Researcher: The target is the Holliday junction resolvase RusA from Halanaerobium.

Target sequence: MEKFGFVVAGRPVPAQRMTQKSKWTKRARKSLQYQRDIAWLWKKASKGKKLKGDLKLSCEFYFNDKRHGDLSNLVKAVEDGLQYANAFDNDKQIKRYGKTGIFFDDEPRVVIRIEEI

Starting nanobody, numbered sequentially along the chain: DVQLVESGGGLVQAGGSLRLSCAASGFTVSSYNMYWGRQAPGKGREWVSGIYAKGGITAYASSVKGRFTISRDNAKNTLYLQMNNLKPEDTALYYCVKDDDVDVLALNFDGLTIYWGQGTQVTVSS

Backbone model:
């Protein structure tokens, strides 16, 4: 039963809907870069492991102000980043969420935990 | 050579507090992700807490969150673990841990290249 976790420093960035025009926006580019950052950090933290079977994902998003994106789009950014890293074959493998939400303190970050169930 | 020397353990009653220290040599504590781990008798090593090299980010195992605080003193090259409201299940040999990787704060020890200290015993009586 594999269990991994890591922290991504910096202000969490939500996933954006991508259209032909919107993909060139500064917001869309920032969202894609954040997902690539998550992917790179996963590969370092896990040595590129791929998780099998049913999964539980926890995402604690920390902000230092109340101007944040929607939780669902924040979670999607983490899922998309992990999928881009080949952390799993298909996001349908995610059957449960653990501790997941928006929290506030002085250190913007996301705390990511994922485990086989 | 990397050296990690833990101290501050002892016998304490449930509800009590201890502060553990880890004196480091051979490297600068503030340049690396640092961790505390523990090992109860007959059990494997357990990840307890971590502190990120590049800022004020800290992380804790759910069993200790709200009770334990990791910190460091860069002038003394020393890592600390403040342990409050101690419980009998906190009884363990506590280890200071250095990670070679400075980019990611890990929440488990699996797959990391790490250095361990000798440990300091904490015993919590009921």
């Amino acid at each position: 039963m594999e269990k991994f976790g890591f922290v991504v420093a910096g202000r969490p960035v939500p996933a954006q809907r991508m259209t032909q025009k919107s993909k060139w926006t500064k917001r869309a580019r920032k969202s894609l870069q954040y997902q690539r950052d998550i992917a790179w950090l996963w590969k370092k933290a896990s040595k590129g492991k791929k998780l099998k079977g049913d999964l539980k994902l926890s995402c604690e998003f920390y902000f230092n102000d109340k101007r944040h994106g929607d939780l669902s789009n924040l979670v999607k950014a983490v899922e998309d980043g992990l999928q881009y890293a080949n952390a799993f074959d298909n996001d349908k493998q995610i059957k449960r969420y653990g501790k997941t939400g928006i929290f506030f303190d002085d250190e913007p970050r996301v705390v990511i935990r994922i485990e086989e169930i | 050579d990397v050296q990690l020397v833990e101290s501050g353990g002892g016998l304490v009653q449930a509800g009590g507090s201890l502060r553990l220290s880890c004196a480091a040599s051979g490297f600068t504590v503030s340049s690396y992700n640092m961790y505390w781990g523990r090992q109860a008798p007959g059990k494997g090593r357990e990840w307890v807490s971590g502190i990120y090299a590049k800022g004020g980010i800290t992380a804790y195992a759910s069993s200790v969150k709200g009770r334990f605080t990791i910190s460091r003193d860069n002038a003394k090259n020393t890592l600390y673990l403040q342990m409050n409201n101690l419980k009998p299940e906190d009884t363990a040999l506590y280890y200071c841990v250095k990670d070679d990787d400075v980019d990611v704060l890990a929440l488990n020890f699996d797959g990391l290249t790490i250095y361990w200290g000798q440990g300091t015993q904490v015993t919590v009586s009921s």

Modeller: Every structure and binding effect discussed here is a computed prediction, not a measurement.

Researcher: The first trial pairs Y52Q in the binder's CDR2 with L105V in CDR3. Y52 rests against target A9, while L105 lies against target V7 and shares a backbone hydrogen bond with it. What happens?

Modeller: The pair is predicted to be very damaging, and no reliable bound arrangement emerges. Glutamine removes an aromatic surface and valine shortens a hydrophobic side chain, so both may weaken packing, but their effects cannot be separated. The starting design remains the current lead.

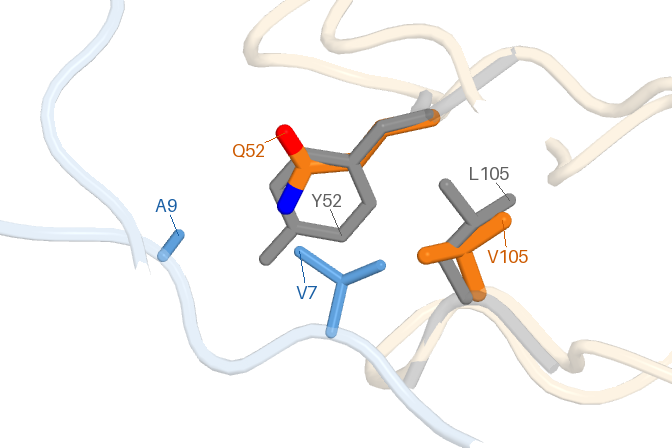
Binder mutations Y52Q and L105V are overlaid on the earlier pose near target V7 and A9, with old side chains gray, new ones orange and target residues blue. Only one of the repeated predictions is pictured each time, with dashes for its possible hydrogen bonds; the discussion ignores those that don't recur across predictions.

Researcher: What about G56D in CDR2, where the glycine only grazes target E107?

Modeller: Predicted binding is reduced, so the glycine stays. The variant's placement is uncertain, but a likely cause is repulsion between the new aspartate and the target's glutamate.

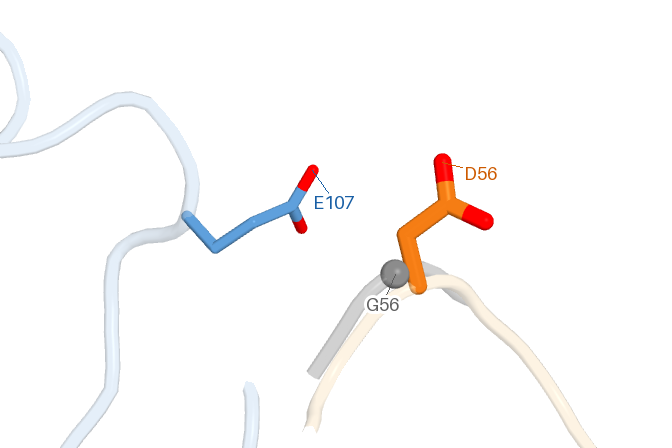
Binder mutation G56D is shown beside target E107.

Researcher: Binder A106, in CDR3, makes only faint contact with target G5. How does A106P fare?

Modeller: It brings a large predicted loss, with no dependable pose, and is dropped. Its neighbours L105 and L107 form backbone hydrogen bonds with V7 and G5 on a target strand. Proline restricts the backbone and may pull this stretch out of the shape that the pairing needs.

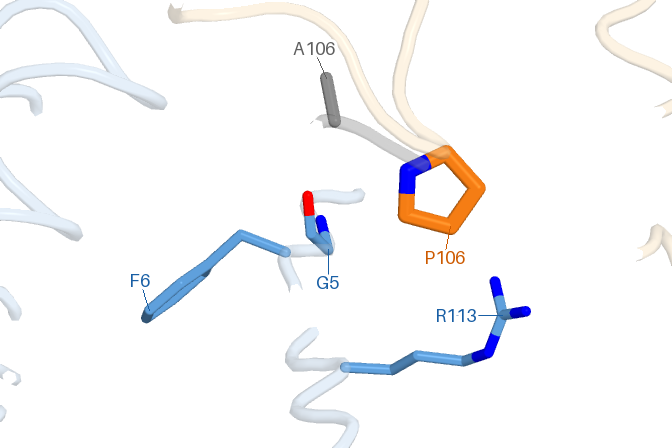
Binder mutation A106P is laid onto the earlier pose with target G5, F6 and R113.

Researcher: In the same loop, V104 sits against target F6 on that strand and L41 on a helix. What does V104L do?

Modeller: This variant is expected to be a stronger binder and becomes the current lead. Leucine keeps both contacts and also reaches target K44 and A45. Its extra length probably lets it cover more of the helix, including the nonpolar part of the lysine side chain.

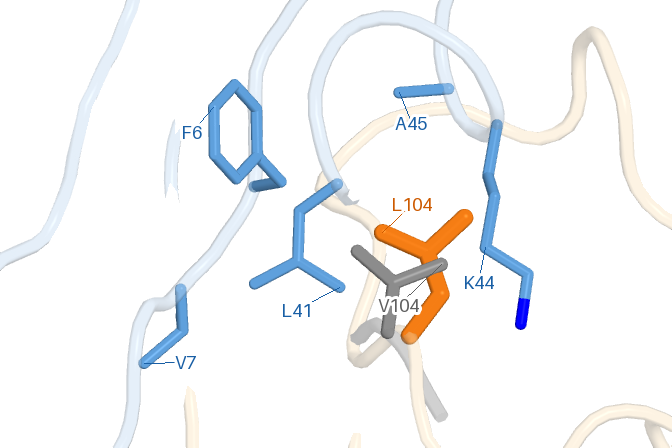
Binder mutation V104L appears among target F6, V7, L41, K44 and A45.

Researcher: Next is N33T in CDR1. The asparagine has no consistent contact with the target.

Modeller: The mutation is predicted to be advantageous and joins V104L in the current lead. Threonine makes no lasting contact either, but CDR3's contacts shift: binder D101 gains packing against target K44, binder N108 meets target F4, and binder L104 loses target F6. An indirect effect on loop shape is possible, though the contacts at position 33 do not explain the result.

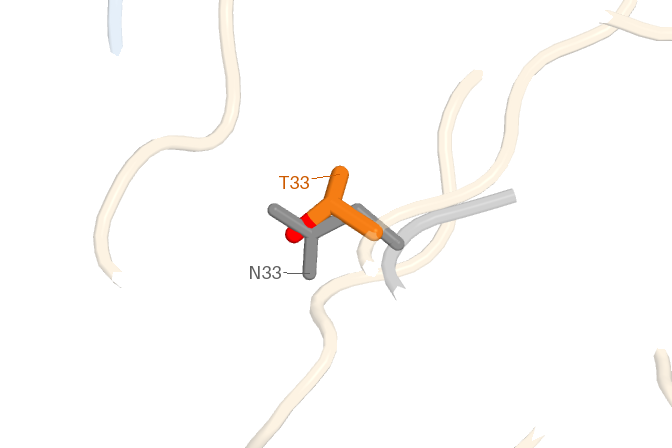
Binder mutation N33T is shown with no target residue near enough to draw.

Researcher: Suppose T33N restores that asparagine, while Y52N replaces the tyrosine lying against target A9.

Modeller: Together they are predicted to destabilize the complex greatly, leaving no well-defined binding position, and neither is kept. Undoing the previous gain probably contributes, and losing the aromatic ring may add to it, but this trial alone cannot divide the cost.

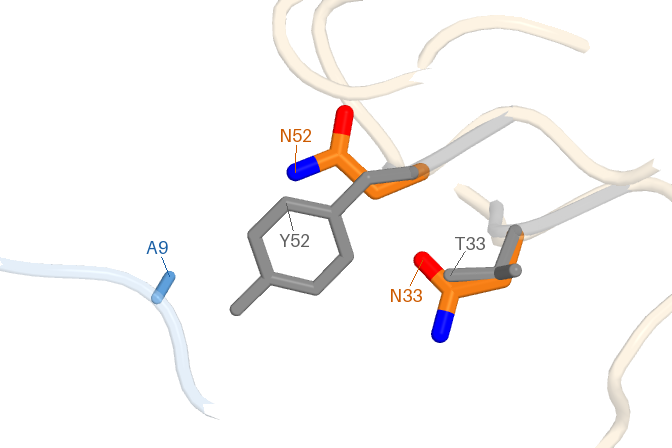
Binder mutations T33N and Y52N are superimposed on the earlier pose with target A9.

Researcher: Binder I57, in CDR2, nestles against target A9, E107 and R109. What comes of I57D?

Modeller: Predicted binding is sharply reduced, and isoleucine stays. The variant cannot be placed with confidence. Aspartate could in principle pair with the arginine, but this site seems to depend on nonpolar packing against the alanine and the carbon stems of the charged residues. Target E107 may also repel it.

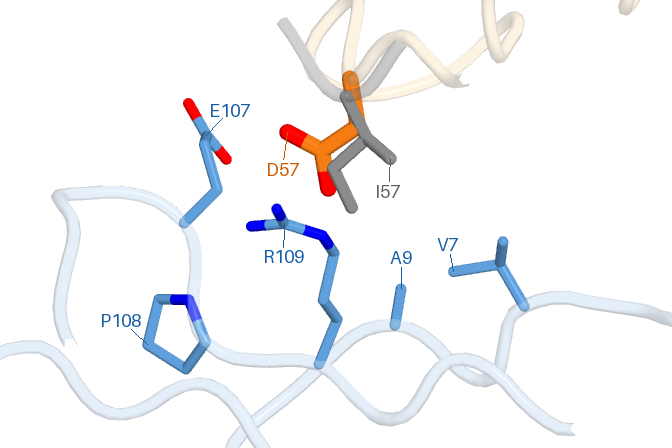
Binder mutation I57D is overlaid on the earlier pose near target A9, E107 and R109.

Researcher: And Y52N by itself, changing the residue against target A9 while keeping binder T33?

Modeller: That is a predicted loss, though a smaller one than with T33N alongside, so tyrosine is retained. Asparagine makes no steady contact, and binder L104 also loses its packing with target L41. The short polar side chain probably cannot span the gap that the ring fills.

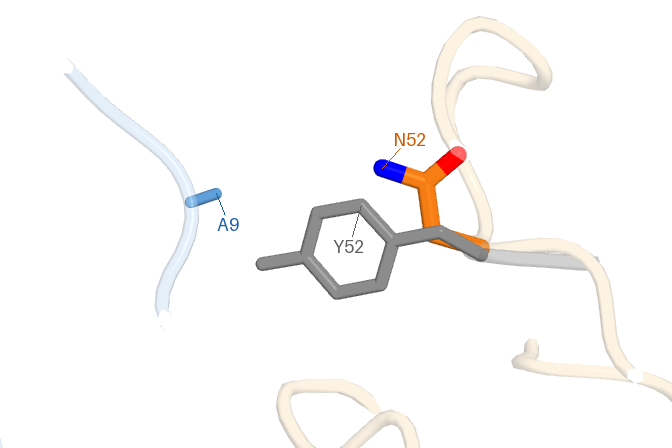
Binder mutation Y52N is shown with target A9.

Researcher: In CDR3, D110 leans on target F4 and lies near the like charge of target E2. How does D110F turn out?

Modeller: It is expected to be a much weaker binder and is set aside. Removing a repulsion and offering a ring to target F4 sounds attractive, yet no trustworthy pose results. Phenylalanine may be too bulky or too nonpolar for this spot, but there are no new contacts to confirm that.

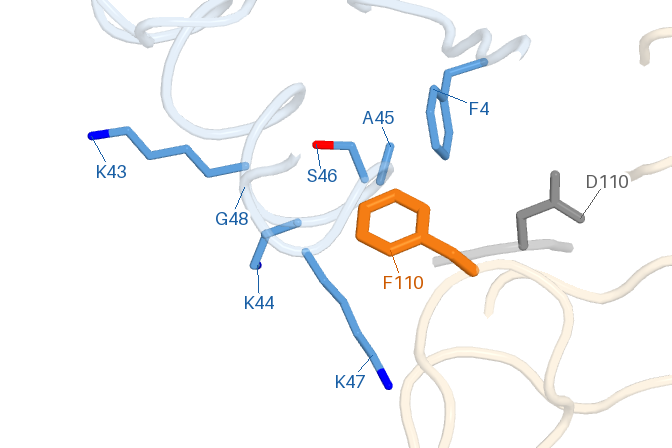
Binder mutation D110F is laid onto the earlier pose near target F4, K44, A45 and K47.

Researcher: The next binder residue, G111, lightly brushes target K44, A45 and K47. What does G111E give?

Modeller: A large predicted loss, with no settled binding position, so glycine remains. Despite the nearby lysines, there may be too little room for a glutamate, or the loop may need a backbone shape that glycine adopts more easily.

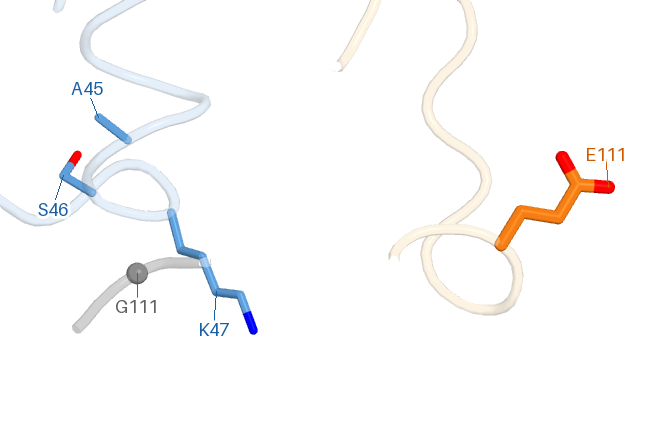
Binder mutation G111E is superimposed on the earlier pose beside target A45, S46 and K47.

Researcher: Now G56S and D110E come together. Binder G56 hardly meets target E107, and binder D110 contacts target F4 close to E2.

Modeller: Predicted binding is improved, and both enter the current lead. Binder S56 forms a hydrogen bond to target E107, while binder E110 keeps the packing on target F4 and the like charge nearby. A neutral hydroxyl plausibly suits E107 better than the earlier aspartate does, but neither mutation appears alone, so the gain belongs to the pair.

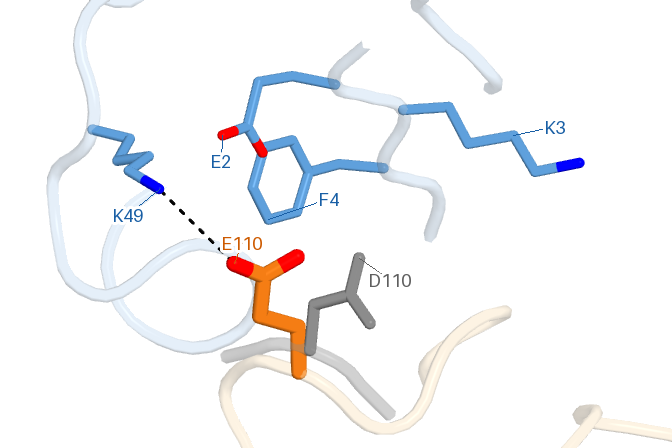
Binder mutation D110E is shown with target E2, K3, F4 and K49.

Researcher: In the current lead, L104 rests on target K44 and A45. What about its isomer, through L104I?

Modeller: The swap is predicted to be damaging, and leucine is kept. Isoleucine touches target F6 and L41 as well as K44 and A45, so the contacts do not explain the loss. Both isoleucine and valine branch next to the backbone and both fare worse than leucine, which suggests that this shape fits less comfortably.

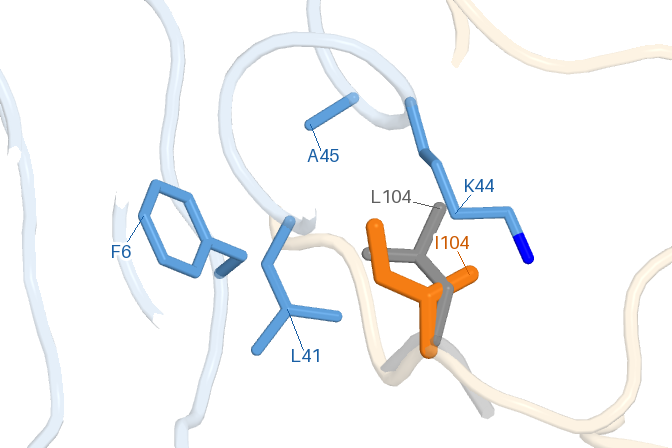
Binder mutation L104I appears among target F6, L41, K44 and A45.

Researcher: Back at binder I57, still against target A9, E107 and R109, what does a positive charge do in I57K?

Modeller: It is predicted to destabilize the complex severely and is not carried forward. No clear bound arrangement emerges. Any attraction to target E107 is probably outweighed by the nearness of R109 and the loss of compact hydrophobic packing.

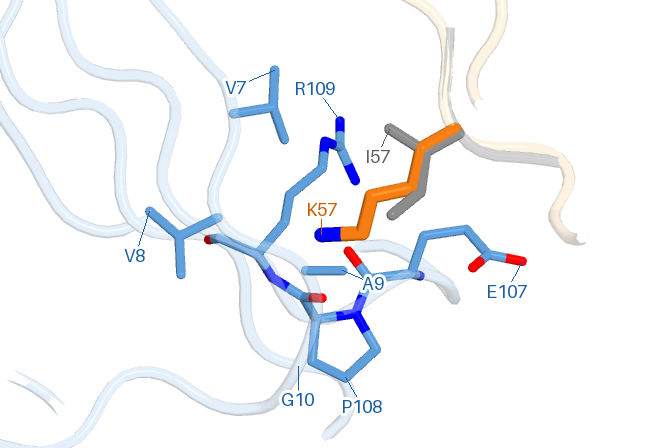
Binder mutation I57K is overlaid on the earlier pose near target V7, A9, E107 and R109.

Researcher: And I57R, facing those same three target residues?

Modeller: Again the predicted loss is large, the pose is unresolved, and isoleucine stays. With aspartate, lysine and arginine all faring badly, the likeliest reading is that this patch favors a nonpolar side chain over a charge of either sign.

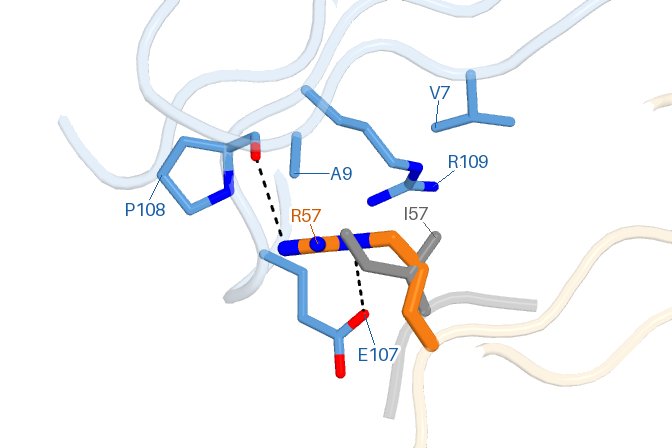
Binder mutation I57R is shown with target V7, A9, E107, P108 and R109.

Researcher: Binder L107, in CDR3, shares a backbone hydrogen bond with target G5 and lies against G5, F6 and R113. What follows from L107P?

Modeller: It is predicted to be highly damaging, with no credible pose, and is discarded. Proline lacks a backbone amide hydrogen and fits poorly into paired strands, so it probably disrupts the link to target G5 while also giving up leucine's packing.

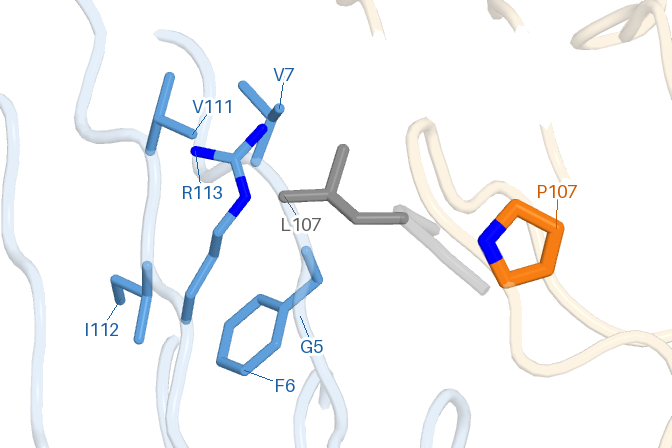
Binder mutation L107P is laid onto the earlier pose near target G5, F6, V7 and R113.

Researcher: Which design is best overall?

Modeller: The one carrying N33T, G56S, V104L and D110E. It is expected to be a much stronger binder than the start, and its interface is modelled with confidence.

Final sequence: DVQLVESGGGLVQAGGSLRLSCAASGFTVSSYTMYWGRQAPGKGREWVSGIYAKGSITAYASSVKGRFTISRDNAKNTLYLQMNNLKPEDTALYYCVKDDDVDLLALNFEGLTIYWGQGTQVTVSS

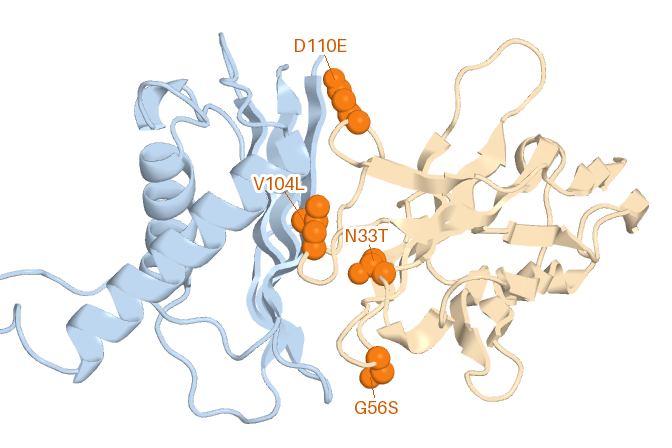
The whole final complex is shown with the target pale blue, the binder pale orange and the side chains that differ from the start as orange spheres.

Researcher: So what does this target want from a binder?

Modeller: The predictions favor a CDR3 that pairs with the target strand, with binder L105 and L107 bonding backbone to backbone with target V7 and G5, and binder N108 adding a hydrogen bond to the G5 backbone. Against the target helix, they prefer leucine at binder position 104 over valine or isoleucine. Nearby, binder D101 forms a salt bridge with target K44 and binder D103 rests on target W40, though no trial tests either.

In CDR2, they favor tyrosine at 52 and nonpolar isoleucine at 57 around target A9. Serine at binder position 56 and glutamate at 110 are favored as a pair, and threonine at 33 helps without steady contact of its own. They argue against proline at binder positions 106 and 107, a charge at 57, aspartate at 56, a small polar residue at 52, phenylalanine at 110 and glutamate in place of glycine at 111. In these predictions, an opposite charge nearby on the target is not enough reason to give up close packing or a glycine.